# Side-chain replacements in a nanobody against a ParB/Sulfiredoxin domain

The target was a ParB/Sulfiredoxin domain-containing protein from Glycomycetaceae.

Target sequence: MTDYIEQWFYDITPVRRLPTPDELERPDCMVRGISGLRRAWRQRRPTGPKLCCWYHDGSWEDASQIAIGLVEEVTTAGHSGEDLIDAMRDAVRGRGLLGWTDKAVRSLLVGGEPICIGSTADWNNGERYYVGGRHRALAMMQQGVRRTVTMRLELLDSDTGDLIRD

Starting nanobody, numbered sequentially: QVQLQESGGGLVQPGGSLRLSCAASGSTISKYTLGWYRQAPGKQRELVAAIWIPGFTYYADSVKGRFTISRDNAKNTVYLQMNSLKPEDTAVYYCTALNRLTKEEYWGQGTQVTVSS

All structures and binding effects here were computed, and only experiments could confirm them.

## T33I/I53V/F56T

In the starting nanobody, T33 in CDR1 rested against target W123. In CDR2, I53 touched target Y4 and E6, while F56 met target W8, P114 and V131. Set against that design, T33I/I53V/F56T was a weaker predicted binder. It had no reliable bound pose, though threonine may have been too small and polar to cover the patch beneath F56.

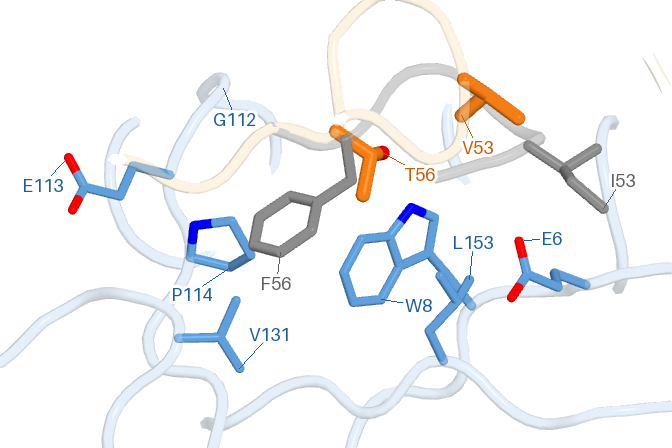
F56T and I53V overlaid on the earlier pose near target E6, W8 and V131, with old side chains gray, new ones orange and target residues blue. These views use one predicted model apiece and draw its polar contacts as dashes; only those that persist from model to model count as bonds in the text.

## F56W/L98F/N99L

This variant enlarged F56, beside target W8 and V131, and changed CDR3, where L98 lay against target W123 and N99 grazed target M1 and Y4. Predicted affinity was lower than for the running best. Its placement was uncertain, so crowding by the larger rings remained only a possibility.

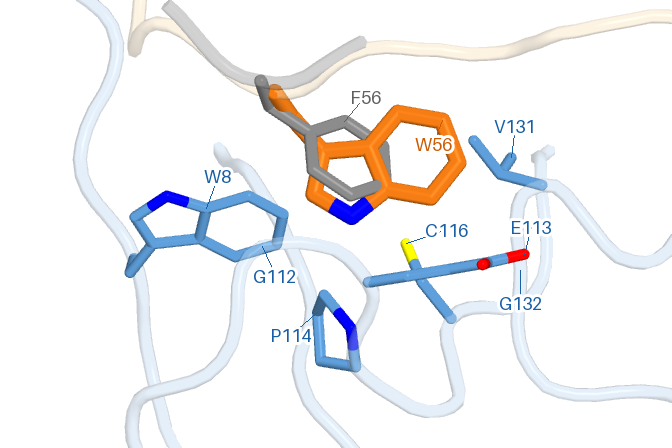
F56W overlaid on the earlier pose near target W8, P114 and V131.

## T96V/L98F

Both CDR3 residues faced target W123, with L98 packed against it and T96 just within reach. There was reason to expect that T96V/L98F made binding weaker. No dependable pose emerged. L98F had now appeared in two setbacks, suggesting a poor fit beside the tryptophan, but it was not tested alone.

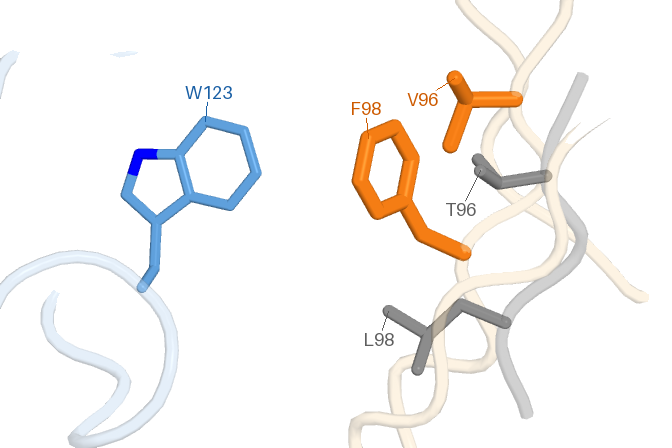
L98F and T96V beside target W123.

## I53N/T96Y/K103V

I53 touched target Y4 and E6 and made a backbone hydrogen bond to the latter. In CDR3, T96 brushed target W123 and K103 had no steady partner. Once these replacements were made, the modelled interaction was undermined. The new contacts could not be established, although polar asparagine may have been a poor substitute for isoleucine's nonpolar surface.

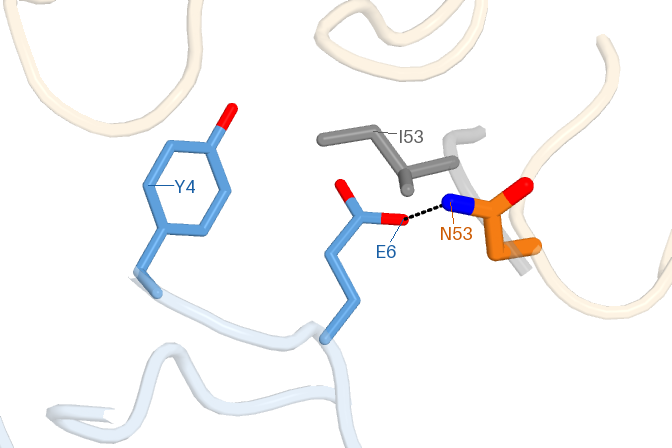
I53N beside target Y4 and E6.

## K31R/R100E

K31 in CDR1 only grazed target Y4. R100 in CDR3 formed salt bridges with target E6 and D122, touched target L155 and made a backbone hydrogen bond to Y4. With K31R/R100E introduced, the computed verdict was impaired binding. The pose was unresolved, but placing glutamate beside two acidic residues seemed a likelier cause than the conservative K31R.

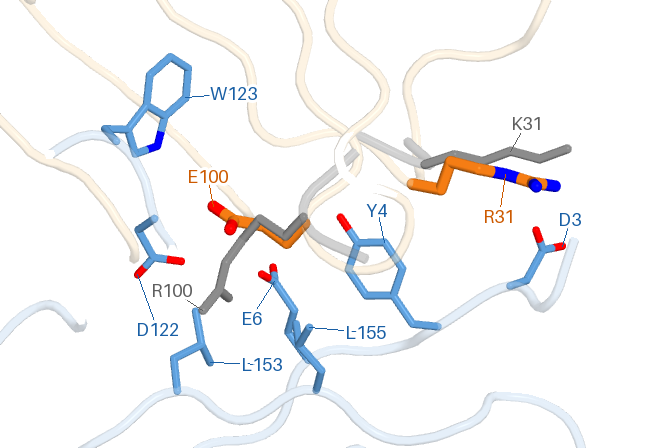
R100E and K31R overlaid on the earlier pose near target Y4, E6 and D122.

## L101R/E105Q

The starting design was still the running best. In its CDR3, L101 touched target T2, Y4 and I164, while E105 had no regular contact. Set against it, L101R/E105Q was a stronger predicted binder, and both replacements were carried forward.

R101 stayed against target Y4 and I164, adding a salt bridge to target D157 and a hydrogen bond to the backbone of target D3. Binder Q105 and T96 both settled against target W123. Arginine probably suited this spot because its long stem can pack like leucine while its tip reaches an acid, though E105Q may also have helped.

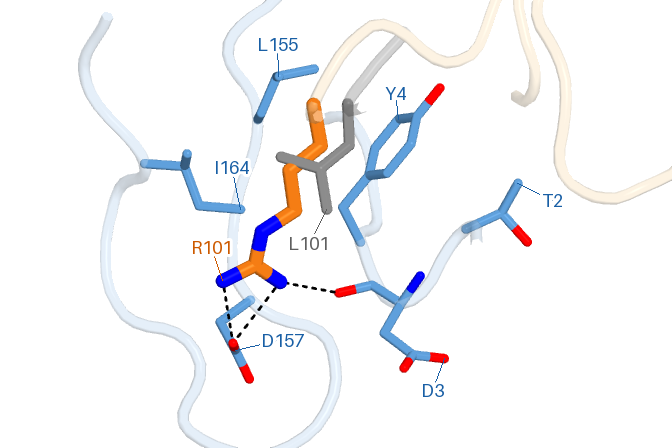
L101R among target D3, Y4, D157 and I164.

## Y32F/P54V/Y58H

Y32 in CDR1 skimmed target M1 and T2. In CDR2, P54 touched target E6 and L153, and Y58 lay on target Y129 and V131. Predicted affinity was higher, and this variant became the running best.

V54 kept proline's contacts and gained a backbone hydrogen bond to target E6, plausibly because valine has the amide hydrogen that proline lacks. H58 hydrogen-bonded to the backbone of target V131, F32 had no steady partner, and binder K31 gained a backbone hydrogen bond to target Y4. These bonds may have shared the credit.

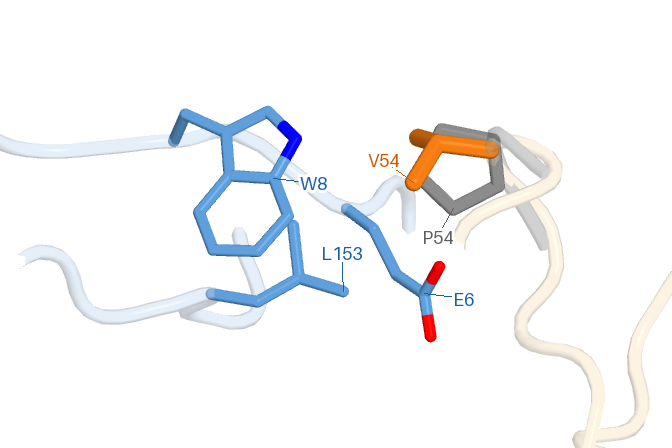
P54V near target E6, W8 and L153.

## T33E/A50L/L98M

T33, A50 and L98, one from each CDR, converged on target W123, with L98 also touching target D122. There was reason to expect much weaker binding from this variant. It could not be placed with confidence. Longer side chains may have crowded the tryptophan, or E33 may have been repelled by nearby acids.

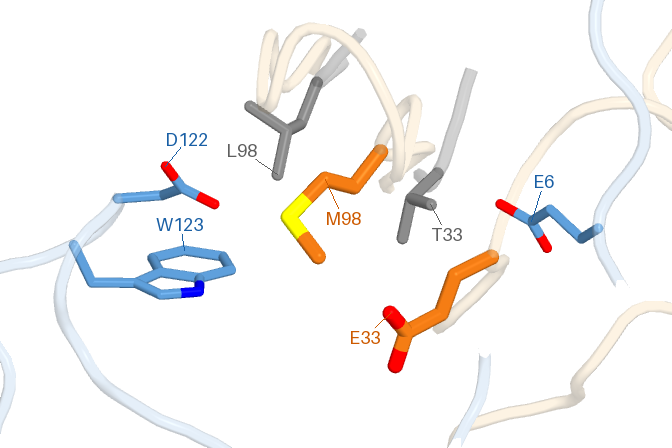
L98M and T33E near target E6, D122 and W123.

## N99F/R101S

N99 brushed target Y4, while R101 engaged target D3, Y4, D157 and I164. Once N99F/R101S was made, the predicted interaction was severely undermined. F99 gained packing against target M1 and Y4, but S101 retained only Y4, and binder K31 lost target T2. Losing arginine's reach and charge probably outweighed anything the new ring offered.

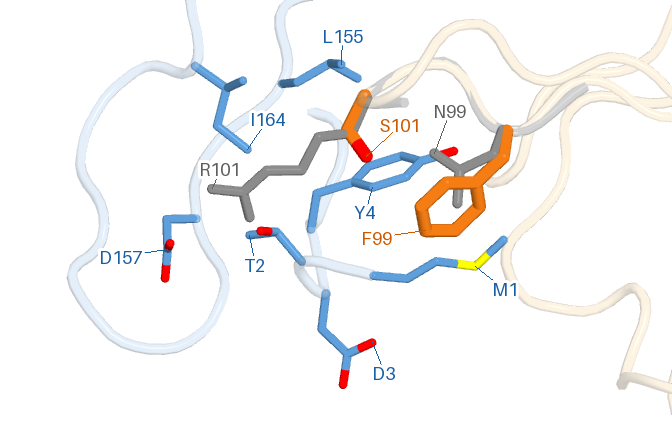
R101S and N99F near target M1, Y4, D157 and I164.

## V54N/K103N

V54 sat against target E6 and L153, and K103 by now formed a salt bridge with target D166. With both changed to asparagine, the computed verdict was impaired binding. N54 preserved valine's contacts, including the backbone hydrogen bond, whereas N103 had no stable partner. The missing salt bridge was a plausible cause, although added polarity beside target L153 could also have mattered.

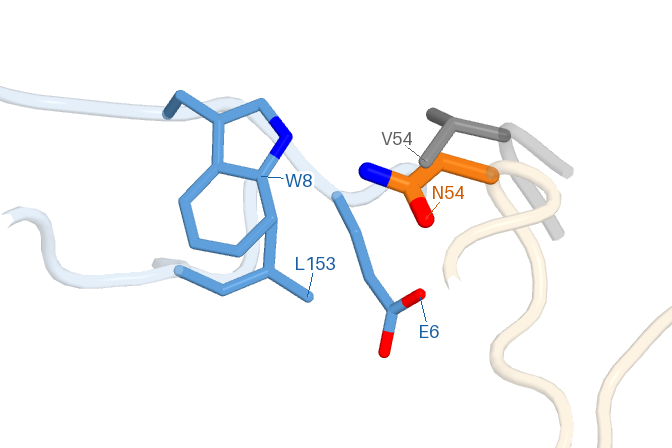
V54N near target E6, W8 and L153.

## G35M/N99Y/K103M

G35 in CDR1 lay at the edge of target W123, N99 grazed target Y4, and K103 paired with target D166. Set against the running best, this variant was a far weaker predicted binder. No trustworthy pose was found. K103M removed a salt-bridging charge, and methionine may not have fitted where glycine had been.

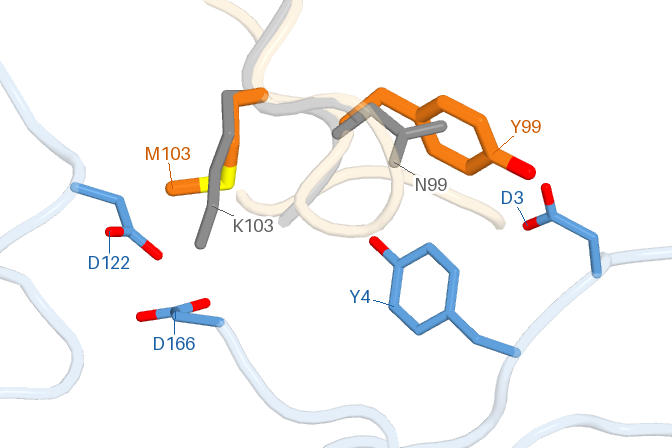
K103M and N99Y overlaid on the earlier pose near target Y4 and D166.

## K31L/A50I/N99L

K31 touched target T2 and made a backbone hydrogen bond to target Y4, which N99 also brushed. A50 sat against target W123. Predicted affinity was far lower than for the running best, and the bound arrangement was unclear. As with A50L, extra bulk beside the tryptophan was a suspect, but the other replacements could not be ruled out.

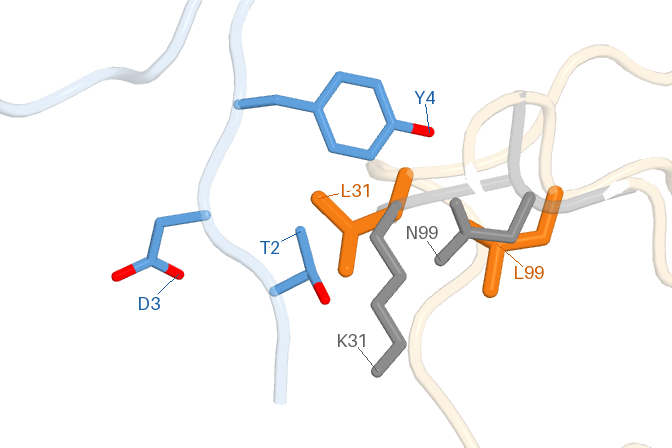
K31L and N99L near target T2, D3 and Y4.

## L34F/R101G/Q105L

L34 in CDR1 and Q105 only skimmed the area around target W123, whereas R101 held target D3, Y4, D157 and I164. There was reason to expect that this variant made binding much weaker. G101 scarcely reached target Y4 and L155, neither F34 nor L105 made lasting contact, and binder K31 again lost target T2. As with serine, the missing arginine side chain was the likeliest explanation.

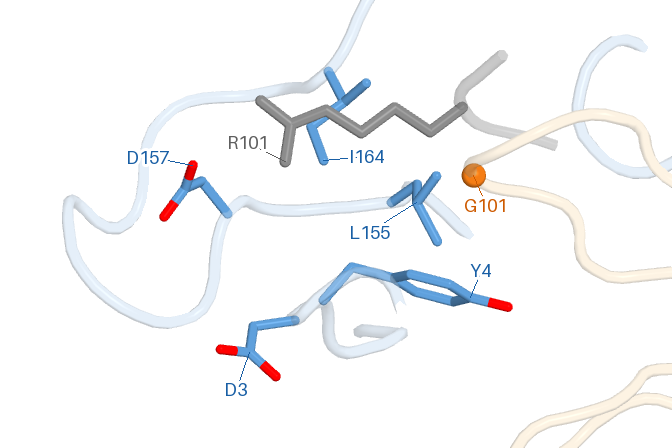
R101G near target D3, Y4, D157 and I164.

## H58F/N99D/Q105H

H58 hydrogen-bonded to the backbone of target V131, N99 grazed target Y4, and Q105 lightly touched target D122 and W123. Once all three were replaced, the modelled interaction was undermined.

F58 lay on target Y129 and V131 without the hydrogen bond, and D99 remained peripheral. H105 touched target W123 and bonded to the backbone of target D122, but binder R100 lost its backbone bond to target Y4. The lost bonds, or an added negative charge near an acidic surface, may have tipped the balance.

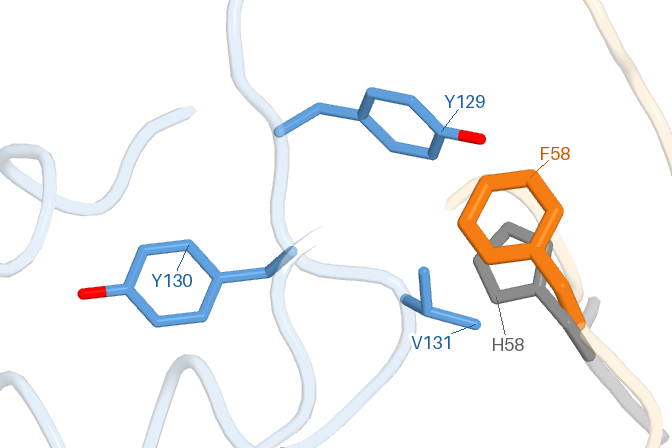
H58F beside target Y129, Y130 and V131.

## F56L/H58Y/N99W

F56 rested on target W8 and V131, H58 bonded to the V131 backbone, and N99 still hardly reached target Y4. With F56L/H58Y/N99W introduced, the computed verdict was improved binding, and all three were kept.

W99 spread across target M1, T2 and Y4 and hydrogen-bonded to the T2 backbone. L56 retained phenylalanine's partners, while the restored Y58 traded histidine's hydrogen bond for packing along target Y129, Y130 and V131. Binder K31 exchanged its T2 contact for a salt bridge with target D3, binder F32 reached target M1, and binder V54 reached target W8. Broader coverage of the target's N-terminus probably contributed, though no replacement was isolated.

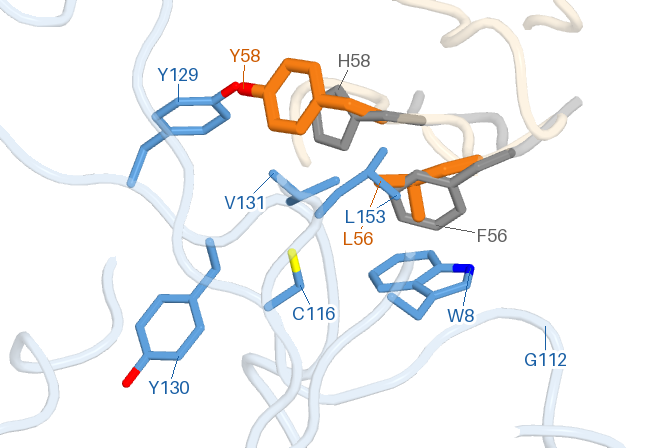
F56L and H58Y near target W8, Y129, Y130 and V131.

## Y32F/P54V/F56L/N99W/L101R/E105Q

The overall best design carried these six net replacements. Its predicted binding was far better than the starting nanobody's, with moderate confidence in the modelled interface.

Final sequence: QVQLQESGGGLVQPGGSLRLSCAASGSTISKFTLGWYRQAPGKQRELVAAIWIVGLTYYADSVKGRFTISRDNAKNTVYLQMNSLKPEDTAVYYCTALWRRTKEQYWGQGTQVTVSS

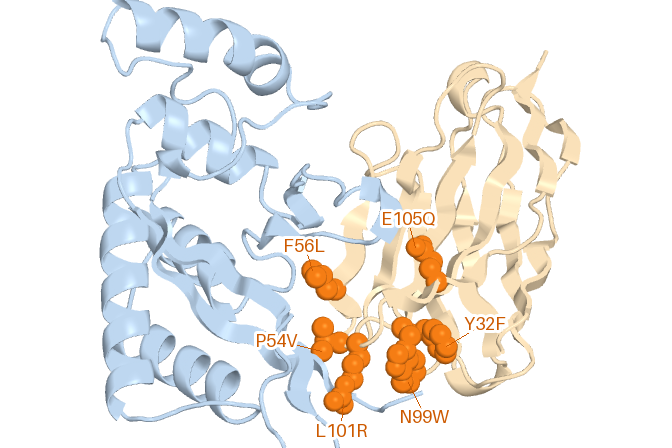
The final complex, with the target pale blue, the binder pale orange and side chains that differ from the start as orange spheres.

## What the predictions favored

The predictions favored long, positively charged side chains facing the target's acids. Binder K31, R100 and R101 paired with target D3, E6 and D157, respectively, and both arginines also lay against target Y4. Nearby, the best design used tryptophan at binder position 99 to cover the target's N-terminus and hydrogen-bond to its backbone.

In CDR2, the favored combination was hydrophobic: binder W52, I53, V54 and L56 covered target Y4, W8, V131 and L153, with backbone hydrogen bonds from positions 53 and 54 to target E6. Tyrosine and histidine at binder position 58 each appeared in an improved variant. In the framework, Y37 and L47 met target W123, while D61 and K64 formed salt bridges with target R134 and E113.

On the binder, the predictions argued against reversing the charge at 100, shortening R101, removing lysine at 103, or adding bulk at 33, 35, 50, 96 and 98 around target W123. Because replacements always came in groups, each single-position preference remained an inference.